# Reading a nanobody interface on a response regulator

The starting design was a 118-residue nanobody modelled against a response regulator transcription factor from Pseudomonadota, possibly a single domain of that protein. All structures were computer models, and effects on binding were predicted by evaluating them rather than measured.

Target sequence: MTCLICVVDDDASFRSAITSLLHSIGYTVAAFGSAEEFLDSGRVADTACLISDVQMSGMNGFELQTRLRENGQQLPIIFVAASPGEKAREQAVRSGALAFLGKPFSEDKLMSLLDQVDRDLRSG

Starting nanobody: QVQLQESGGGLVQAGGSLRLSCAASGYTIRIYHMGWYRQAPGKEREFVAAIFRFGETVYADSVKGRFTISRDNAKNTVYLQMNSLKPEDTAVYYCAALPANGKVKDYWGQGTQVTVSS

Predicted starting complex, target first:
Amino acid sequence: MTCLICVVDDDASFRSAITSLLHSIGYTVAAFGSAEEFLDSGRVADTACLISDVQMSGMNGFELQTRLRENGQQLPIIFVAASPGEKAREQAVRSGALAFLGKPFSEDKLMSLLDQVDRDLRSG
Amino acid sequence: QVQLQESGGGLVQAGGSLRLSCAASGYTIRIYHMGWYRQAPGKEREFVAAIFRFGETVYADSVKGRFTISRDNAKNTVYLQMNSLKPEDTAVYYCAALPANGKVKDYWGQGTQVTVSS
């Protein structure tokens, strides 16, 4: 267990499900119900990859990404969204997000992305 | 740095097809998201399609179902297959290498003209 994955999503069922999945495949996980909670957590600097919902009350996922950049934190982000429009996908690609996944998404797809993040971190 | 060169544009009849290519040199495109944008006369440049570094694709609503973006990292090339072309697709098409994880600047090609006649 060498990588911390942080999850930000205001849906408690989703947080529980993804935490269980990520634990089962060997990641350390911290999950937060809001962007503000994550930013205040003290876990930002330790985060190897952030999985964030885009559509949240308060600070949304894109605003969270902007806040992290303003603070000098340029961590890999996988955005997730239910019923995503193409405009949100376009914004994700332009912002430099690692990936954008529609909910529900394949567990295999998420594991593949995180495996590639893991390889990128170990090679440099 | 990354230099992008588009090809494959031209004149085509409505309902026809074209395949655009974007050859990159200088650096590998492996670390970039890649995209296609277009600009018609008198209009702002608009998004057409993109493919994330790891393969996810995104399309503007106006082209979804008709256009397909793909990448071949081994050939350092990005493609846009354009089917069922309409006169409103007439534009200069630009290839772009877009930042991934925020640490690289974007790069743009010179553009290739696509003209769809009715």
């Amino acid at each position: 267990m060498t990588c911390l994955i942080c999850v930000v999503d205001d849906d408690a069922s989703f947080r529980s499900a993804i935490t269980s999945l990520l634990h089962s495949i060997g990641y350390t996980v911290a999950a937060f119900g809001s962007a503000e909670e994550f930013l205040d957590s003290g876990r930002v600097a330790d985060t190897a990859c952030l999985i964030s919902d885009v559509q949240m009350s308060g600070m949304n996922g894109f605003e969270l990404q902007t806040r992290l950049r303003e603070n000098g934190q340029q961590l890999p982000i996988i955005f997730v969204a239910a019923s995503p429009g193409e405009k949100a996908r376009e914004q994700a690609v332009r912002s430099g997000a690692l990936a954008f996944l529609g909910k529900p998404f394949s567990e295999d797809k998420l594991m593949s992305l995180l495996d590639q993040v893991d390889r990128d971190l170990r090679s440099g | 740095q990354v230099q992008l060169q588009e090809s494959g544009g031209g004149l085509v009849q409505a309902g026809g097809s074209l395949r655009l290519s974007c050859a990159a040199s200088g650096y590998t495109i492996r670390i970039y998201h890649m995209g296609w944008y277009r600009q018609a006369p008198g209009k702002e440049r608009e998004f057409v399609a993109a493919i994330f570094r790891f393969g996810e694709t995104v399309y503007a609503d106006s082209v979804k179902g008709r256009f397909t973006i793909s990448r071949d990292n081994a050939k350092n090339t990005v493609y846009l297959q354009m089917n069922s072309l309409k006169p409103e697709d007439t534009a200069v098409y630009y290839c772009a290498a877009l930042p991934a994880n925020g640490k690289v600047k974007d790069y743009w090609g010179q553009g290739t003209q696509v003209t769809v006649s009715s």

Numbering is sequential along each chain and follows no antibody scheme.

The nanobody sat across two target helices and the loop and strand between them. Its Phe52, in CDR2, lay against target Ala92, Val93, Leu98, Ala99 and Phe100, while its His33 and Ala50 also met Val93. Toward one side, binder Phe47 and Val58 rested on target Glu90 and Arg89, respectively. Toward the other, binder Phe54 covered target Leu98, Leu113 and Gln116, and binder Arg53 formed a salt bridge with target Asp120.

Each design below added one nanobody mutation to the running best, initially the starting design, and was compared with it.

## E56D

Glu56, in CDR2, only grazed target Phe100 and Lys109. With aspartate there, the design ranked about the same and was not kept. Asp56 formed a salt bridge with Lys109, and the binder's Leu98 reached target Val93, but these contacts brought no clear advantage.

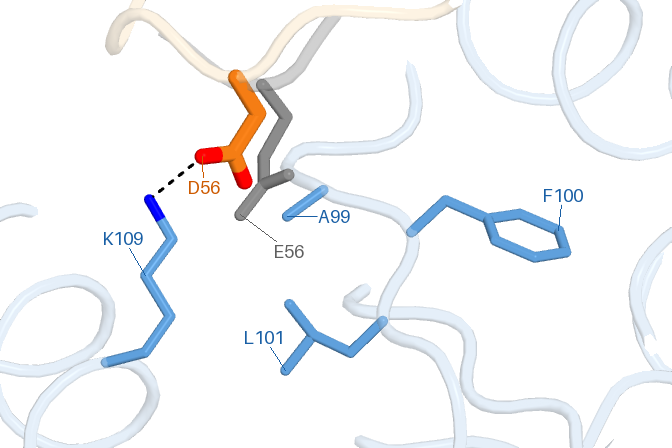
E56D beside target Phe100 and Lys109, with the old side chain gray, the new one orange and target residues blue. Each close-up shows one of several predicted models, with close polar atoms joined by dashes; some don't hold up in repeat predictions, and the text doesn't count them.

## H33F

His33, in CDR1, lay against target Val93 and hydrogen-bonded to the backbone of Ala97. Phenylalanine was predicted to impair binding severely. The complex could not be modelled reliably, leaving no contacts to interpret, though the larger ring may have been hard to accommodate.

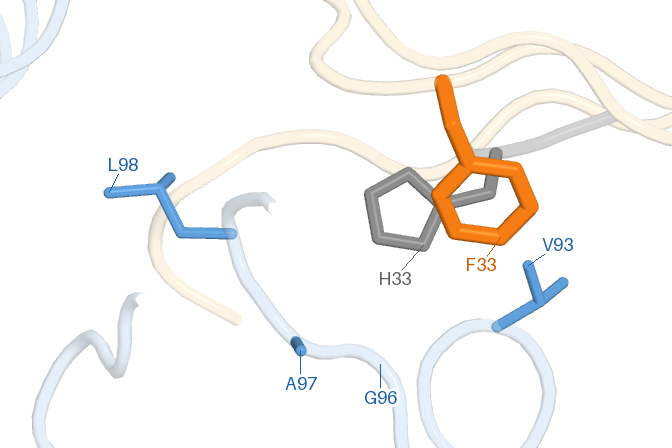
H33F near target Val93, Gly96, Ala97 and Leu98.

## H33Y

Tyrosine was next to replace His33, with its contacts to target Val93 and Ala97. This design also ranked far worse, again without a trustworthy binding arrangement. Offering a hydrogen-bonding group did not help, which suggested that ring size was the shared problem. Histidine stayed.

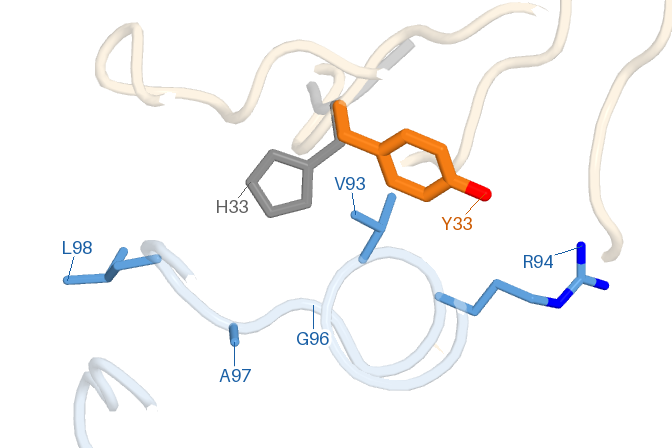
H33Y near target Val93, Arg94 and Ala97.

## N101S

Asn101, in CDR3, brushed target Gln74, Gly96 and Leu98. Serine was expected to leave affinity essentially unchanged and was not adopted. Ser101 hydrogen-bonded to Gly96 backbone to backbone, an interaction that needs no particular side chain.

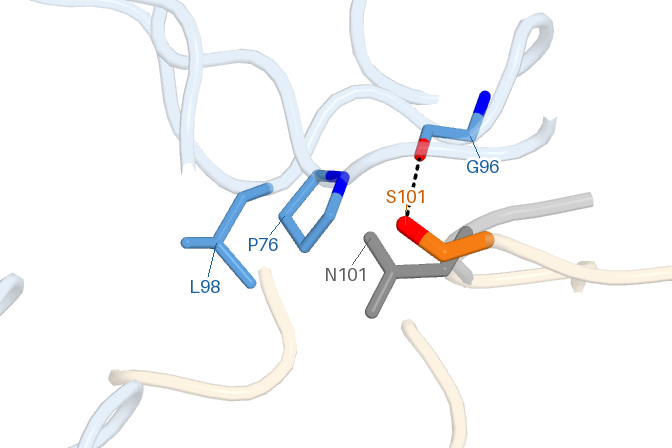
N101S beside target Pro76, Gly96 and Leu98.

## Y59N

Tyr59, in CDR2, had only glancing contact with target Glu86. The asparagine design ranked level with the running best, which was retained. Asn59 was just as loosely engaged, so this side chain probably contributed little.

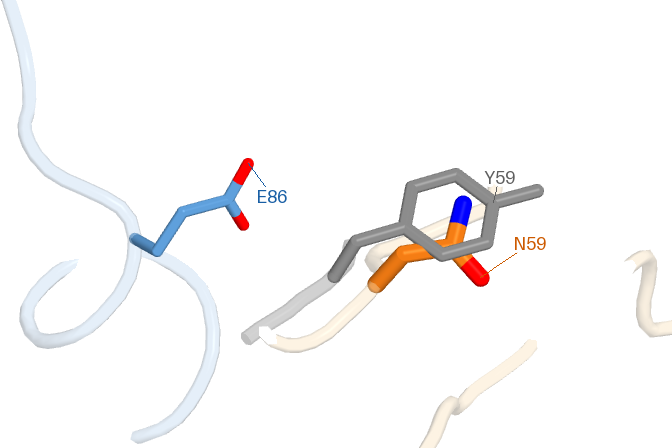
Y59N next to target Glu86.

## E56K

Lysine reversed the charge of Glu56, at the fringe of target Phe100 and Lys109. The mutation was expected to reduce affinity sharply and was discarded. No dependable pose emerged, but repulsion from Lys109 was a plausible cause.

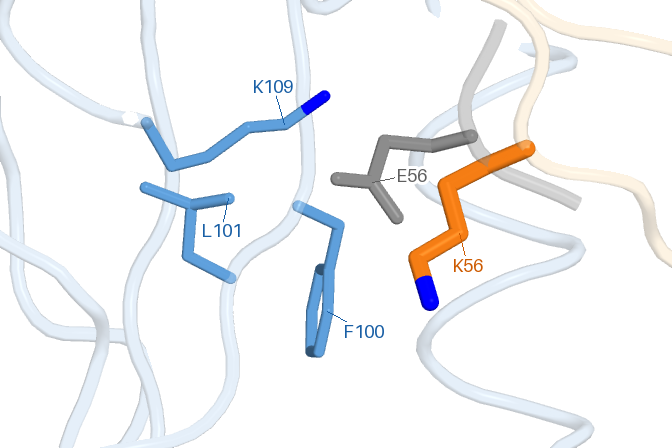
E56K near target Phe100, Leu101 and Lys109.

## G102Q

Gly102, in CDR3, skimmed target Arg69, Gln74 and Gly96. Glutamine was predicted to improve binding, and this design became the running best.

Gln102 lay along Arg69 and Gln74, hydrogen-bonding to Arg69 and the backbone of target Ser95. Elsewhere, binder Asp61 gained a salt bridge and the Tyr59 backbone a hydrogen bond, both to target Arg89, while binder Leu98 met target Val93. A side chain probably reached surface that glycine left unused, though the distant changes may have shared in the gain.

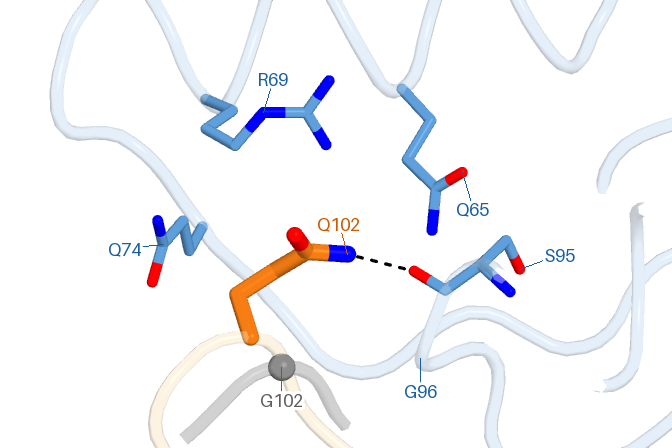
G102Q among target Arg69, Gln74, Ser95 and Gly96.

## E56R

In the new running best, Glu56 rested on target Leu101 and formed a salt bridge with Lys109. Arginine ranked far worse and was dropped. It kept the Leu101 contact but placed a positive charge near Lys109. Together with the lysine result, this pointed to charge repulsion.

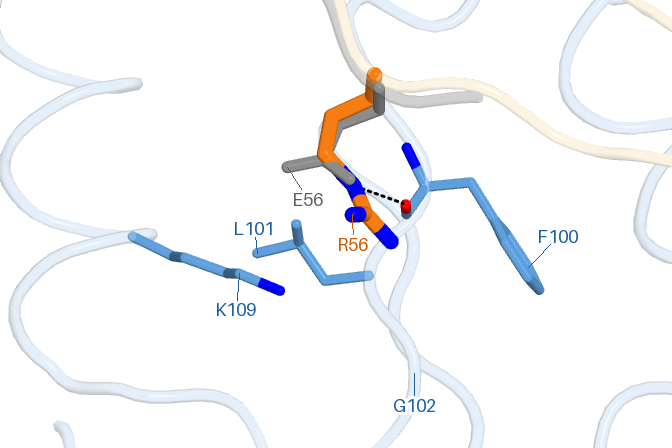
E56R beside target Leu101 and Lys109.

## F52Y

Phe52, in CDR2, nestled among target Ala92, Val93, Leu98, Ala99 and Phe100. Adding a hydroxyl was predicted to impair binding greatly, so phenylalanine remained.

Tyr52 hydrogen-bonded to the Val93 backbone but lost Ala92 and Phe100. Binder Phe54 shifted from target Val117 and Asp120 toward Leu98, and binder Tyr37 lost a hydrogen bond to target Glu90. The hydroxyl apparently disturbed a close hydrophobic fit, costing more than its new bond returned.

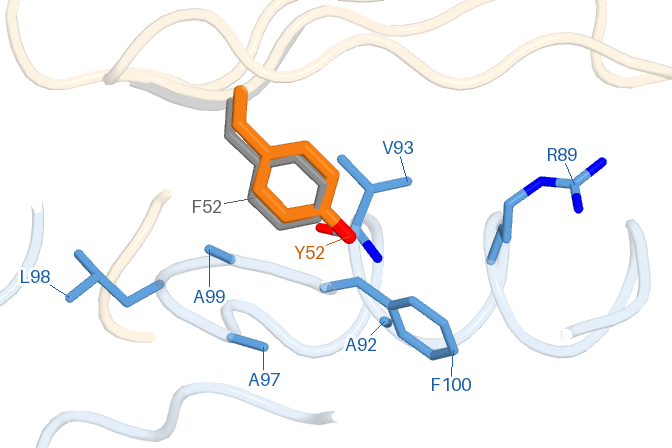
F52Y among target Ala92, Val93, Leu98, Ala99 and Phe100.

## F54Y

Phe54, also in CDR2, lay along target Leu113, Gln116, Val117 and Asp120. Here the added hydroxyl was expected to enhance affinity, and the mutation joined G102Q in the running best.

Tyr54 kept those contacts, reached target Leu98 and hydrogen-bonded to Asp120. Unlike position 52, this site seemed to offer the hydroxyl a partner without displacing the ring.

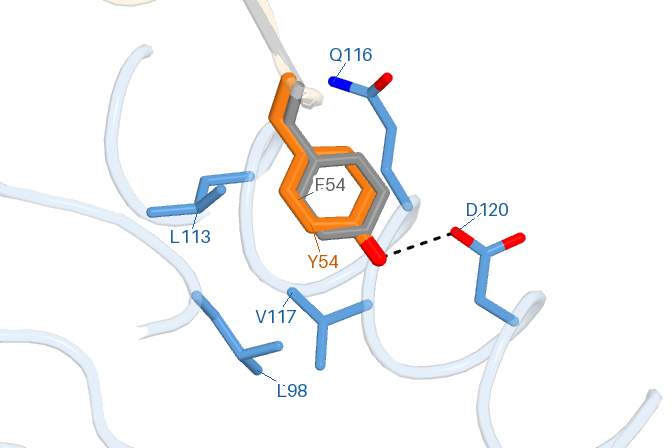
F54Y against target Leu98, Leu113, Gln116, Val117 and Asp120.

## Q102Y

Gln102 now leaned on and hydrogen-bonded to target Arg69 and Gln74. Tyrosine made no appreciable difference to predicted binding, and glutamine stayed. Tyr102 hydrogen-bonded to target Gln65 instead and spread over Gln65, Arg69, Gln74 and Gly96. This polar patch seemed to accept different side chains able to reach it.

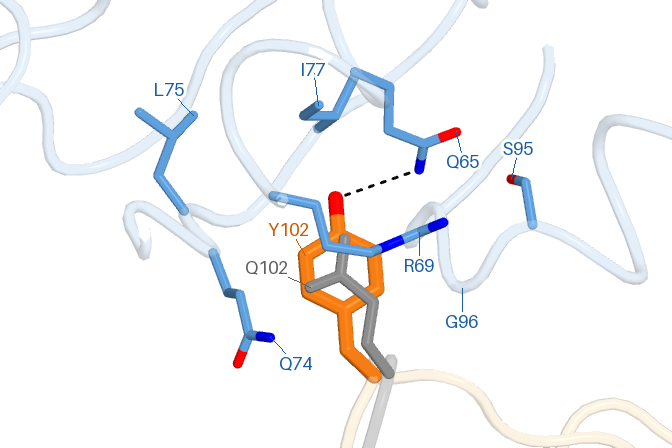
Q102Y near target Gln65, Arg69, Gln74 and Gly96.

## Y54V

Tyr54 spanned target Leu98, Leu113, Gln116, Val117 and Asp120, hydrogen-bonding to the last. The valine design ranked worse and was set aside. Val54 kept Leu98, Leu113 and Gln116 but lost Val117 and Asp120, probably because it was too short. Some neighbouring contacts shifted as well.

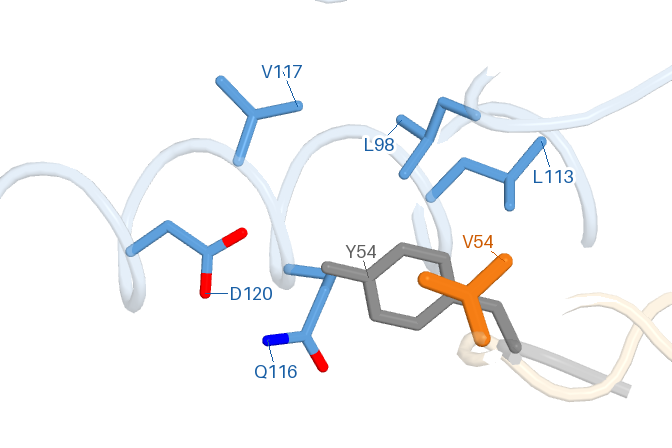
Y54V beside target Leu98, Leu113, Val117 and Asp120.

## Y54H

Histidine put a smaller, more polar ring in place of Tyr54, which stretched from target Leu98 to Asp120. A large reduction in affinity was expected, and tyrosine was retained.

His54 held only Leu113 and a new hydrogen bond to Gln116. Farther away, binder Tyr59 and Asp61 lost their bonds to target Arg89, and binder Ala60 left target Glu86. Poorer coverage of the hydrophobic patch may have unsettled the wider interface.

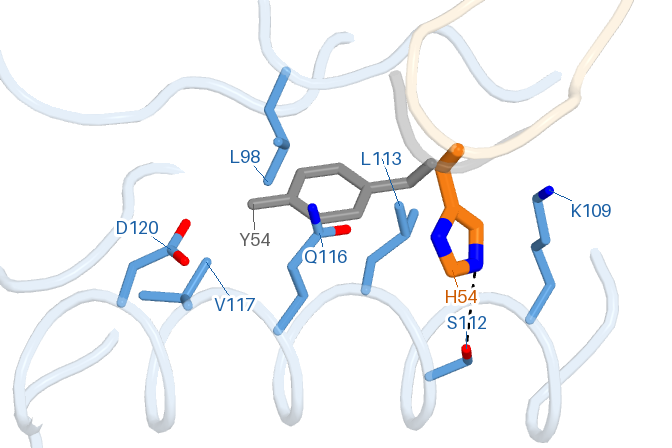
Y54H beside target Leu113, Gln116 and Asp120.

## H33I

His33 at this stage touched target Val93 and Leu98 and still hydrogen-bonded to the Ala97 backbone. With isoleucine, the design ranked better and became the running best.

Ile33 sat against Val93 and Gly96 without that hydrogen bond. Binder Phe47 gained target Val93 and binder Phe52 gained target Ala97, while binder Tyr37 lost its bond to target Glu90 and contacts around target Glu86 rearranged. A compact hydrophobic side chain probably allowed a closer fit around Val93. The result also suggested that bulk, more than the missing bond, had counted against phenylalanine and tyrosine.

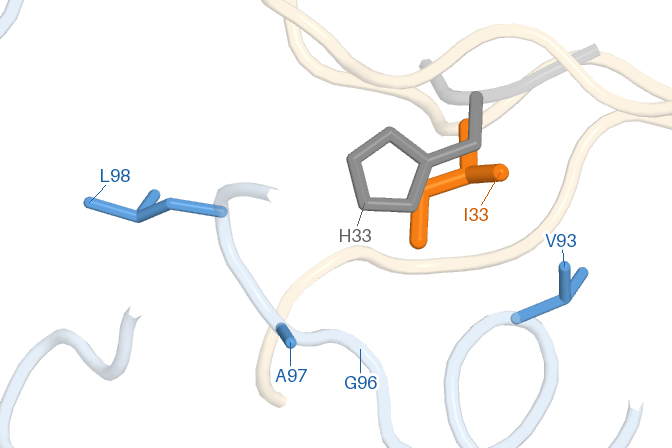
H33I against target Val93, Gly96, Ala97 and Leu98.

## K103T

Lys103, in CDR3, had no persistent contact with the target. Threonine left the ranking much as it was and was not carried forward. Thr103 just grazed target Gln74, and the backbone of binder Asp61 hydrogen-bonded to target Glu86. Position 103 was probably too peripheral to matter much.

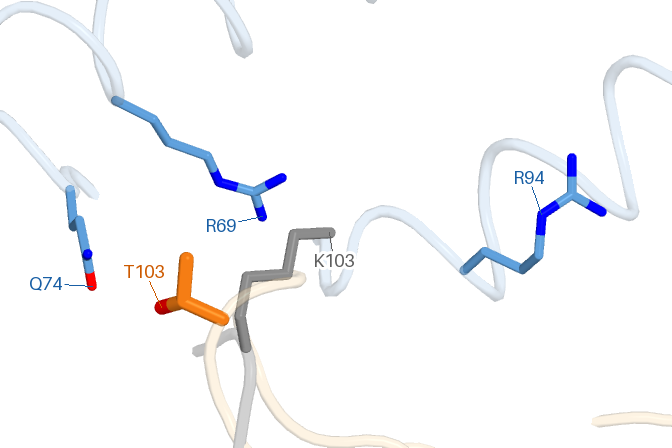
K103T near target Arg69, Gln74 and Arg94.

## E56L

Glu56 now lay against target Ala99 and Leu101, with its salt bridge to Lys109 intact. Leucine was predicted to impair binding, so glutamate stayed. Leu56 touched Leu101 and Lys109 but could not pair with the charge. The series was consistent with an electrostatic preference: the acids ranked alike, a neutral residue worse and the bases far worse.

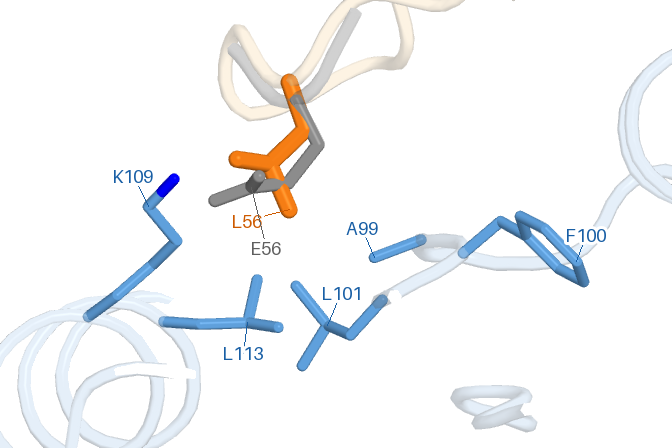
E56L beside target Ala99, Leu101 and Lys109.

## What this target wants from a binder

The best design overall carried H33I/F54Y/G102Q. It ranked far better than the start, and its interface was predicted with confidence.

Final nanobody: QVQLQESGGGLVQAGGSLRLSCAASGYTIRIYIMGWYRQAPGKEREFVAAIFRYGETVYADSVKGRFTISRDNAKNTVYLQMNSLKPEDTAVYYCAALPANQKVKDYWGQGTQVTVSS

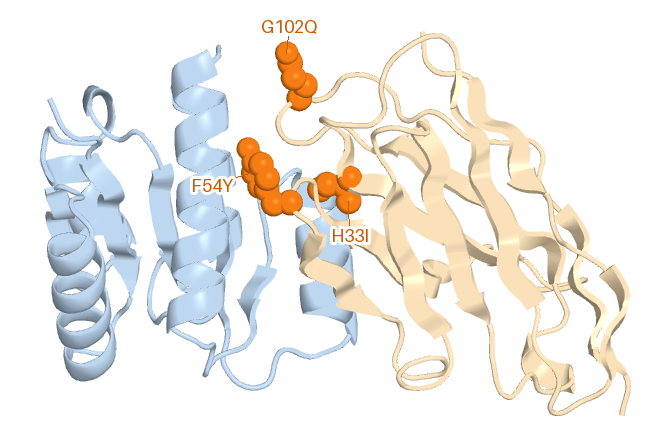
The final complex, with the target pale blue, the binder pale orange and the side chains at H33I/F54Y/G102Q as orange spheres.

The predictions favored a snug hydrophobic centre around target Val93, formed by binder Ile33, Phe47, Ala50 and Phe52. Position 33 did best with a compact aliphatic side chain, and position 52 with phenylalanine rather than tyrosine. At position 54 they favored tyrosine, which covered target Leu98, Leu113 and Val117 while hydrogen-bonding to Asp120.

Around this centre, the models paired opposite charges. Binder position 56 preferred an acid facing target Lys109. Binder Arg30 and Arg53 met target Asp120, and binder Asp61 met target Arg89 despite lying near the like-charged Glu86, although these pairs were never varied. Glutamine or tyrosine at binder position 102 was preferable to glycine, but Gln102 was not among the final model's firm contacts, so its role was less certain. The mutations at 59, 101 and 103 mattered little.

The predictions argued against large aromatic rings at 33, a hydroxyl at 52, smaller residues at 54 and loss of the acid at 56, especially to a base. They favored new hydrogen bonds only where the surrounding hydrophobic fit was preserved.